# Nanobody design against a PaaI family thioesterase

The target is a PaaI family thioesterase from Sphingomonadaceae.

Target sequence: MLTSLIDQACGVAVMSRLGRRLAISTLNLKVDHVRSPEARCSATAWAHCYDATEHRAFVRTEVWDTDPSHLIATAQGVFSINRAVGS

Starting nanobody, numbered sequentially along the chain: QVQLVETGGGLVQAGGSLRLSCAASGRTIRNYDIAWFRQAPGTEREFVALILSSGLTIYADSVKGRFVISRDNDKNMAYLQMNSLKSEDTAIYYCGAGRDLLYRRIFNEDEYDYWGQGTQVTVSS

Folding the sequences together gives this model.
């Protein structure tokens, strides 16, 4: 669940950075679990694409439950960009 | 079938706030994931925020810390609280509903089963 949430947030960040819909694939995603989630709290994932090349995007992610100061996970990811699909 | 209607759009000065509502009818949204997208003239629809049926949320980088998505399943409503608005937030905002979106490409509008008509948000400087 958390890894899937993070992967989706990363995809959104990559799309925001690219400014158009392109095919992307997860190449690697390192997730660090920081704290146990609080019971009965939802979680928020926020990802930032901090660099992109022609064929790669680089993303970091923070996940919190109650507020941004209560991190439950962080992540670093690398994504492939397939420019032939988005024509 | 689910019908979605957005309300709450309007004209607001930069730095101001608006709250958008997405009213659903026809079926409960309890098992649906709800997203907000926006579209400025000459652009593709852009993902803004998603709230899963579980309550988990995802935000676009451009709105992080400024927008809050929420849902009230008993009222069959979803909301987008927009704070610290900027001129680049000017767009038509659409709510969309789909199932099991965590395992789909949430930024692709084709993954959503239902869409509202949109509500215009205009941020003046």
């Amino acid at each position: 669940m958390l890894t899937s949430l993070i992967d989706q947030a990363c995809g959104v960040a990559v799309m925001s950075r690219l400014g158009r819909r392109l095919a992307i694939s997860t190449l690697n995603l390192k997730v660090d679990h920081v704290r146990s989630p609080e019971a009965r709290c939802s979680a928020t994932a926020w990802a930032h694409c901090y660099d992109a090349t022609e064929h790669r995007a680089f993303v970091r992610t923070e996940v919190w439950d109650t507020d941004p100061s209560h991190l439950i996970a962080t992540a670093q990811g690398v994504f492939s960009i397939n420019r032939a699909v988005g024509s | 079938q689910v019908q979605l209607v957005e309300t709450g759009g309007g004209l607001v000065q930069a730095g101001g706030s608006l709250r958008l509502s997405c009213a659903a009818s026809g079926r409960t949204i309890r098992n649906y994931d709800i997203a907000w997208f926006r579209q400025a003239p000459g652009t593709e629809r852009e993902f803004v925020a998603l709230i899963l049926s579980s309550g988990l949320t995802i935000y676009a980088d451009s709105v992080k810390g400024r927008f809050v998505i929420s849902r009230d399943n008993d009222k069959n409503m979803a909301y987008l609280q927009m704070n610290s608005l900027k001129s680049e937030d000017t767009a038509i905002y659409y709510c969309g509903a789909g199932r099991d979106l965590l395992y789909r490409r949430i930024f692709n509008e084709d993954e959503y089963d239902y869409w509202g008509q949109g509500t215009q948000v205009t941020v003046s400087s």

Every structure and outcome below reflects a computational prediction of the interface, and none is a laboratory measurement.

## CDR2 between the target's strand and helix

Trial 1 puts asparagine in place of Tyr59 in the binder's CDR2, and the variant is predicted to bind much more strongly. The tyrosine rests against the target's Thr44, whereas the asparagine makes a backbone-to-backbone hydrogen bond with the target's Ala45. Binder Asp61 gains a backbone hydrogen bond to target Trp46, binder Lys64 a salt bridge to target Glu62, and binder Asn108 a hydrogen bond to target Arg21. The binder's Glu44 loses its salt bridge to that arginine, and its Phe107 leaves target Ile24. Removing the ring may let CDR2 pair more fully with the target's strand. The swap is carried forward.

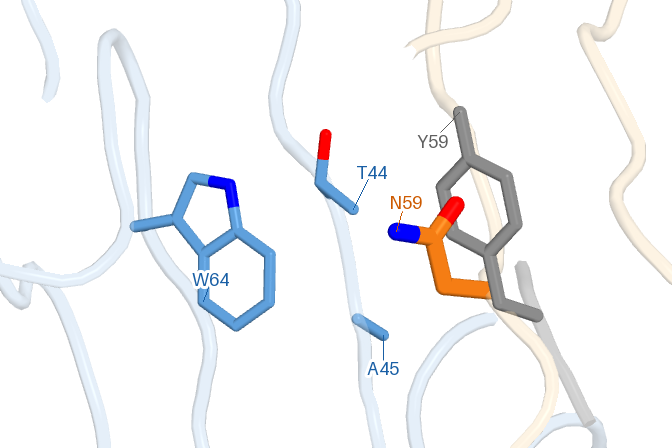
Asparagine (orange) in place of binder Tyr59 (gray), with target Thr44, Ala45 and Trp64 in blue. In every panel, a dashed line is a polar contact in that particular model; only those that persist from model to model count as bonds in the text.

Trial 2 places serine at the binder's Thr57. Versus the best design so far, this variant is predicted to bind better. Both residues pair their backbone with the target's Ala43 and Ala45 and hydrogen-bond to its Thr44, so the contacts do not explain the gain. Serine keeps the hydroxyl and sheds a methyl group, which may ease the fit beside the strand. Ser57 is kept.

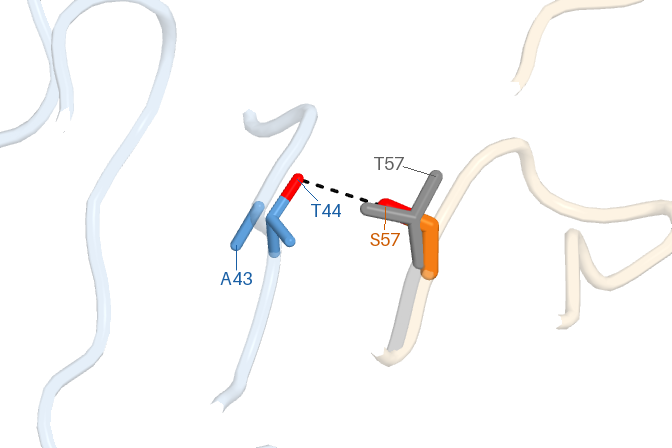
Serine in place of binder Thr57, with target Ala43 and Thr44.

Trial 3 tests methionine in place of the binder's Leu52. Our calculations indicate that it disfavors complex formation. Both side chains only graze Leu5 in the target's helix, leaving no clear cause for the decline. Leu52 stays.

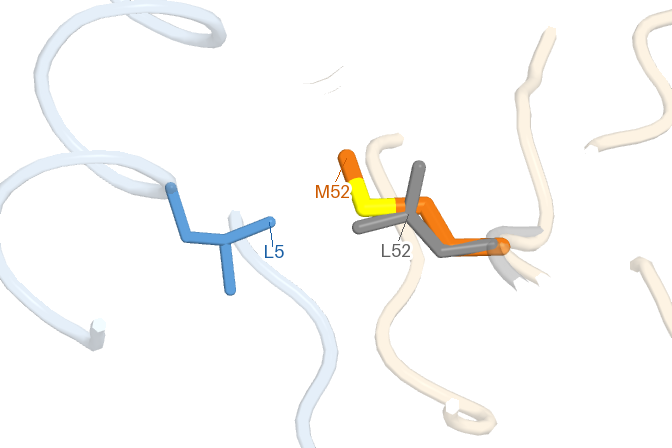
Methionine in place of binder Leu52, with target Leu5.

Trial 4 introduces threonine in place of the binder's Ile58, and the variant is expected to bind much less strongly. Isoleucine lies against Leu5, Gln8 and Ala9 of the target's helix. Threonine keeps Leu5 but loses the other two, instead touching the target's Ala45 and hydrogen-bonding to its backbone. The backbone bonds from binder Asn59 to target Ala45 and from binder Asp61 to target Trp46 also disappear. A smaller, polar side chain seems to fill this site poorly and disturb the neighboring strand pairing. Ile58 is retained.

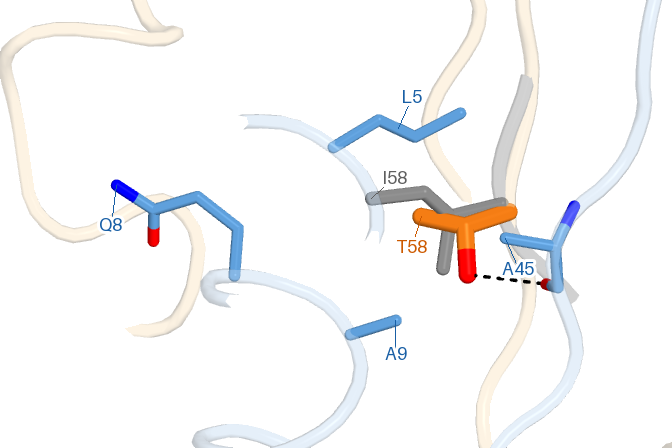
Threonine in place of binder Ile58, with target Leu5, Gln8, Ala9 and Ala45.

Trial 5 puts leucine in place of the binder's Asn59. Relative to the best design so far, it is expected to bind about equally well. The backbone bond with target Ala45 survives, while the side chain trades contact with the target's Trp46 for its Thr44 and Trp64. Binder Glu109 also gains a salt bridge to target Arg21. Leucine is close to asparagine in size and shape, suggesting that these matter more here than polarity. Asn59 remains.

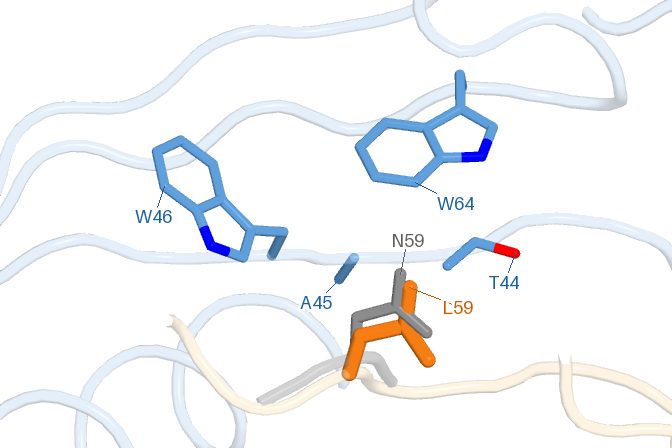
Leucine in place of binder Asn59, with target Thr44, Ala45, Trp46 and Trp64.

## CDR3 near the target's Gln8

Trial 6 places tyrosine at the binder's Arg104. The calculations indicate that this strongly disfavors the complex. Arg104 makes a backbone hydrogen bond to the target's Gln8, but the tyrosine variant has no reliably predicted binding arrangement, so its contacts cannot be read. Arginine may support the CDR3 shape that presents this bond. The swap is dropped.

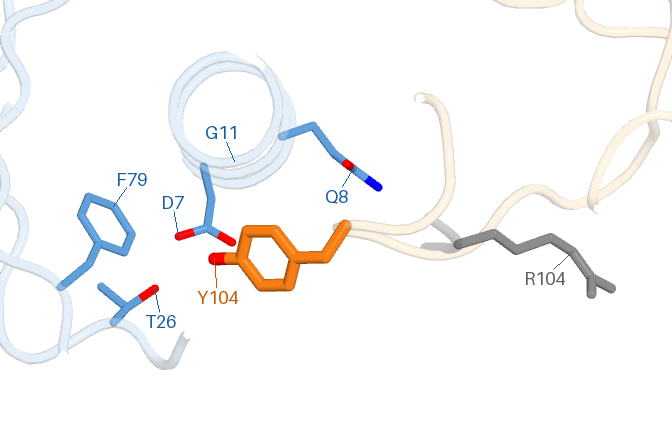
Tyrosine in place of binder Arg104, with the variant laid onto the earlier design's pose near target Asp7, Gln8, Gly11, Thr26 and Phe79.

Trial 7 tests tryptophan in place of the binder's Tyr103, and this variant is predicted to bind less strongly. Tyrosine brushes the target's Ser4 and Gln8, while tryptophan brushes only Ser4, and binder Leu102 now leans against Gln8. The larger ring finds no additional surface, though these small shifts do not clearly account for the loss. Tyr103 stays.

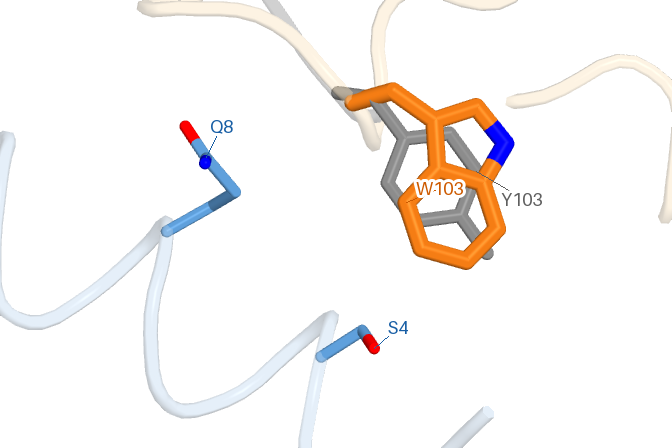
Tryptophan in place of binder Tyr103, with target Ser4 and Gln8.

## Side chains across CDR2 and CDR3

Trial 8 puts tyrosine in place of the binder's Ile58. Against the best design so far, it is predicted to bind far worse. Isoleucine's fit against target Leu5, Gln8 and Ala9 gives way to a complex that cannot be modelled with confidence. The space between the target's helix and strand is plausibly too tight for a ring, just as threonine seems too small and polar for it. Ile58 is retained.

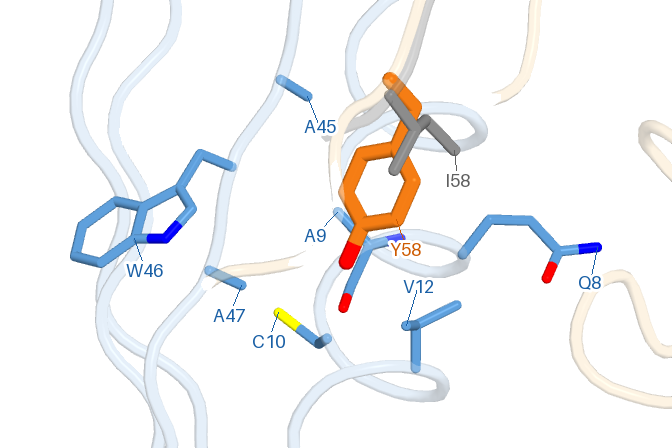
Tyrosine in place of binder Ile58, with the variant laid onto the earlier design's pose near target Gln8 to Cys10, Val12 and Ala45 to Ala47.

Trial 9 introduces threonine in place of the binder's Asn108. Our calculations find it roughly neutral toward complex formation. In the best design so far, the asparagine has no consistent target contact, and threonine only skims the target's Arg21. The position appears peripheral enough to accept either small polar residue. Asn108 remains.

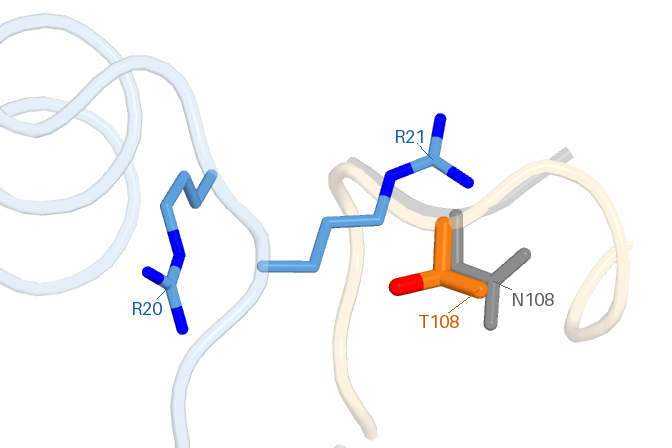
Threonine in place of binder Asn108, with target Arg20 and Arg21.

Trial 10 places phenylalanine at the binder's Asn59, and the variant is predicted to bind much less strongly. The backbone bond with target Ala45 persists, but the ring rests on the target's Thr44, as the original tyrosine does, and contact with its Trp46 is lost. Binder Leu102 picks up target Met1. Since leucine also reaches Thr44 without a penalty, aromatic bulk is the likelier problem, and the backbone bond alone does not compensate. The swap is discarded.

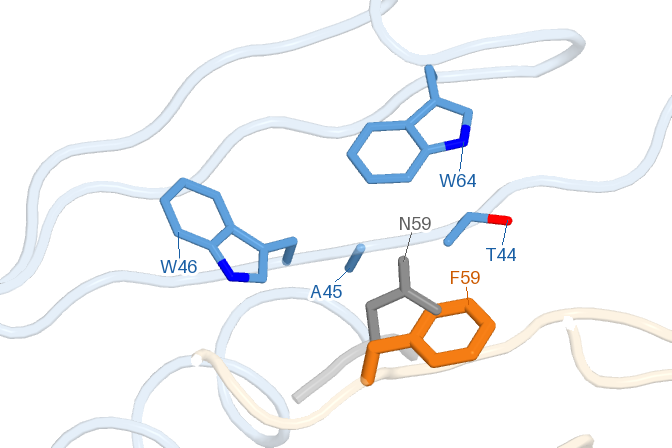
Phenylalanine in place of binder Asn59, with target Thr44, Ala45, Trp46 and Trp64.

Trial 11 tests tyrosine in place of the binder's Phe107. Versus the best design so far, it is expected to bind about as well. Both rings cover Val12 and Met15 of the target's helix, and tyrosine also reaches its Gly11. The shared ring probably supplies the useful nonpolar contact, with the hydroxyl merely tolerated. Phe107 stays.

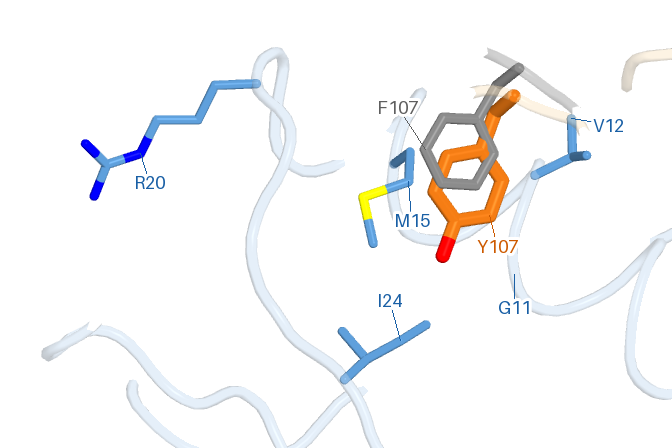
Tyrosine in place of binder Phe107, with target Gly11, Val12, Met15, Arg20 and Ile24.

Trial 12 puts tyrosine in place of the binder's Leu52. The calculations indicate little effect on complex formation. Tyrosine settles against the target's Leu5, which leucine only grazes, but binder Leu102 loses its own contact with that residue. One nonpolar contact thus appears to replace another without net gain. Leu52 is retained.

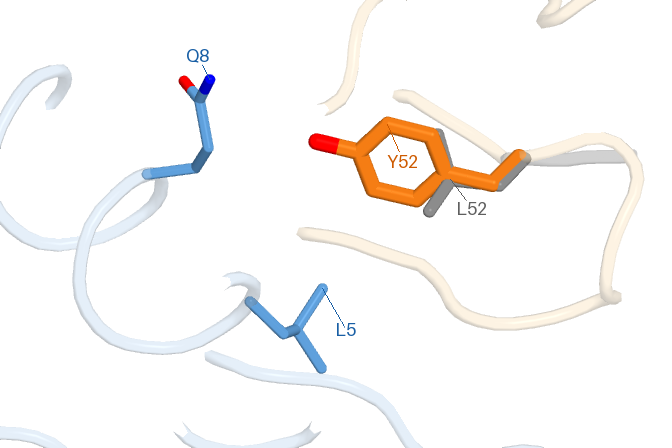
Tyrosine in place of binder Leu52, with target Leu5 and Gln8.

Trial 13 introduces serine in place of the binder's Arg104, and the variant is computed to bind much less strongly. The backbone hydrogen bond to target Gln8 is lost, and serine finds no lasting contact. A small residue and an aromatic one both fare badly here, which suggests that arginine's long, charged side chain helps position the loop even though the bond comes from the backbone. Arg104 stays.

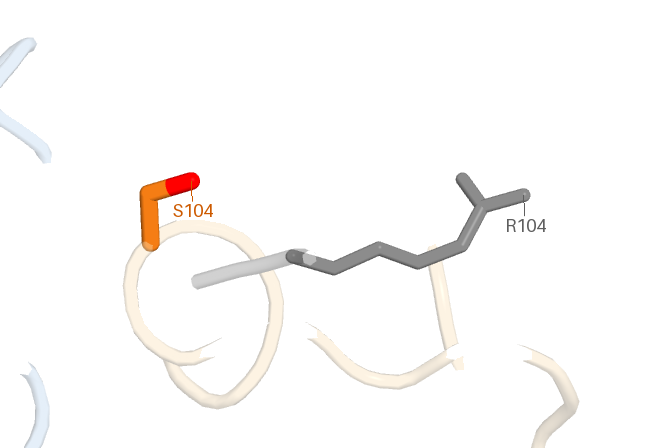
Serine in place of binder Arg104, with the old binder laid onto the new pose and no target residue close enough to be drawn.

## Around the target's Leu5 and the adjoining strand

Trial 14 places glutamine at the binder's Leu56. Compared with the best design so far, it is predicted to bind better. Leucine touches the target's Met1, Leu5 and Ala43, whereas glutamine touches only Leu5, so added contact cannot explain the gain. If this position is partly exposed, a polar amide may suit it better while the side chain's methylene groups still meet Leu5. Gln56 is carried forward.

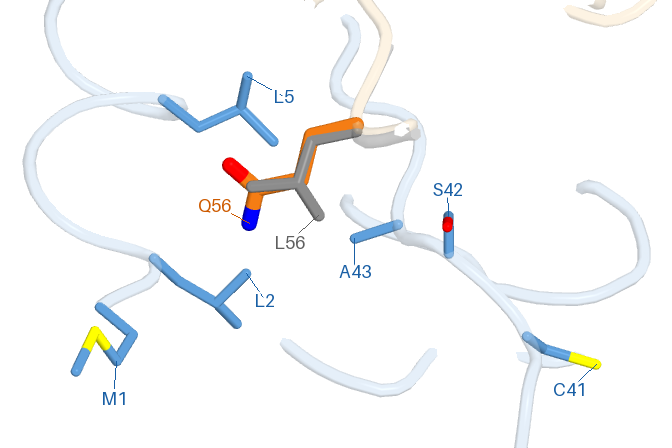
Glutamine in place of binder Leu56, with target Met1, Leu2, Leu5, Cys41, Ser42 and Ala43.

Trial 15 tests aspartate in place of the binder's Leu102. Our calculations indicate that the swap is about neutral, although the interface rearranges. Leucine lies against the target's Ser4 and Leu5 and makes a backbone hydrogen bond to its Gln8, while aspartate only brushes Gln8. Binder Tyr103 gains a backbone bond to Gln8 and contact with both it and target Gly11. Binder Arg104 loses its bond to Gln8, and binder Asn59 and Asp61 lose, respectively, their contact and backbone bond with target Trp46. The new role of Tyr103 may offset these losses. Leu102 remains.

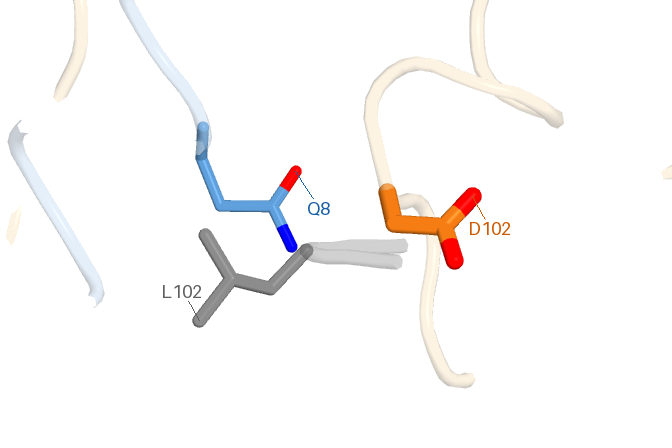
Aspartate in place of binder Leu102, with the old binder laid onto the new pose near target Gln8.

Trial 16 puts histidine in place of the binder's Ser57, and the variant is expected to bind less strongly. Histidine preserves the backbone pairing with target Ala43 and Ala45 and the hydrogen bond to target Thr44. It also presses against Thr44, and binder Gly55 gains a backbone bond to target Ser42. These additions do not explain the decline, but serine's predicted advantage over both threonine and histidine suggests a preference for a small side chain. Ser57 stays.

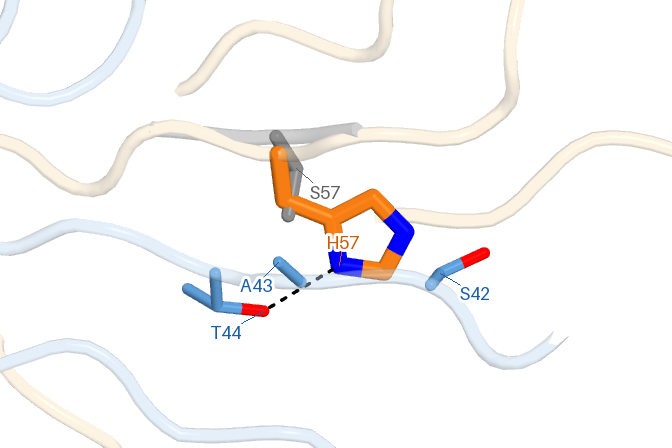
Histidine in place of binder Ser57, with target Ser42, Ala43 and Thr44.

Trial 17 introduces arginine in place of the binder's Ile58. Versus the best design so far, it is predicted to bind far worse. No dependable arrangement of the complex emerges, so any new contacts are unknown. A long, charged side chain is probably hard to bury where isoleucine meets the target's Leu5, Gln8 and Ala9. Ile58 is retained.

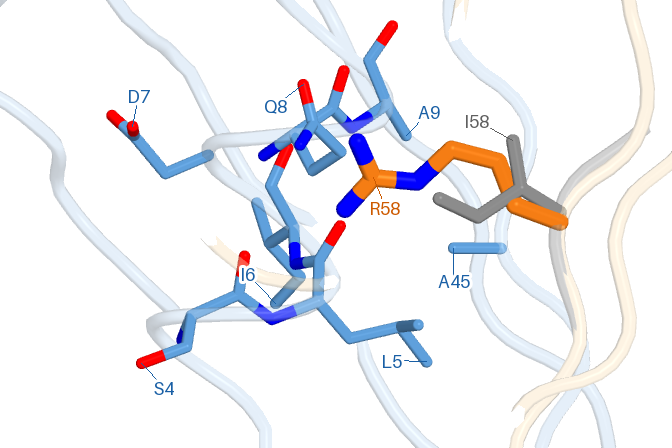
Arginine in place of binder Ile58, with the variant laid onto the earlier design's pose near target Ser4 to Ala9 and Ala45.

## The assembled interface

The best design overall comes from trial 14 and carries Gln56, Ser57 and Asn59, all in CDR2. It is predicted to bind far better than the starting nanobody, and its interface is modelled with confidence.

Final sequence: QVQLVETGGGLVQAGGSLRLSCAASGRTIRNYDIAWFRQAPGTEREFVALILSSGQSINADSVKGRFVISRDNDKNMAYLQMNSLKSEDTAIYYCGAGRDLLYRRIFNEDEYDYWGQGTQVTVSS

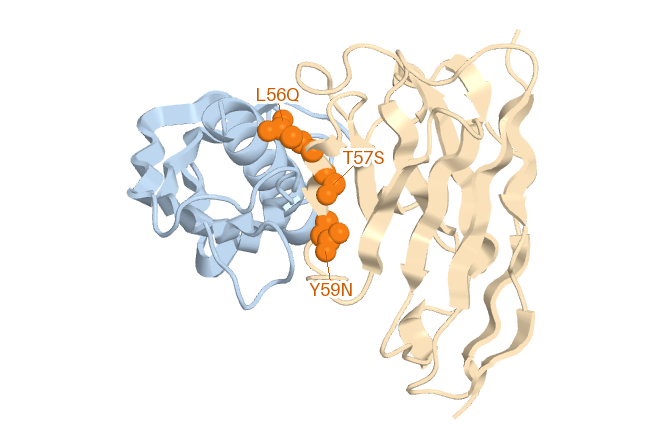
The whole final complex, with the target in pale blue, the binder in pale orange and the side chains that differ from the start as orange spheres.

## What this target wants from a binder

The predictions favor a CDR2 that pairs its backbone with the target's Ala43 and Ala45. This calls for a small hydroxyl side chain at binder position 57 and a medium, nonaromatic one at 59, either asparagine or leucine. Between them, Ile58 supplies a branched, nonpolar side chain against the target's helix, and polar glutamine is preferred to leucine at 56. Binder framework residues, untested here, extend the interface: Asp61 meets target Trp46 and His48, and Lys64 and Glu44 form salt bridges with target Glu62 and Arg20, respectively.

Along the helix, the predictions favor CDR3 backbone hydrogen bonds to the target's Gln8, with arginine kept at binder position 104. Nonpolar binder residues Phe47, Ile106 and Phe107 cover the target's Val12, with Phe107 also reaching its Met15. The binder tolerates tyrosine at 52 or 107, aspartate at 102 and threonine at 108, without predicted benefit.

The heaviest predicted penalties come from aromatic rings at binder position 59, from threonine, tyrosine or arginine at 58, and from serine or tyrosine at 104. Methionine at 52, histidine at 57 and tryptophan at 103 are also best avoided. Overall, the predictions reward side chains sized to suit the backbone pairing more than they reward extra contacts.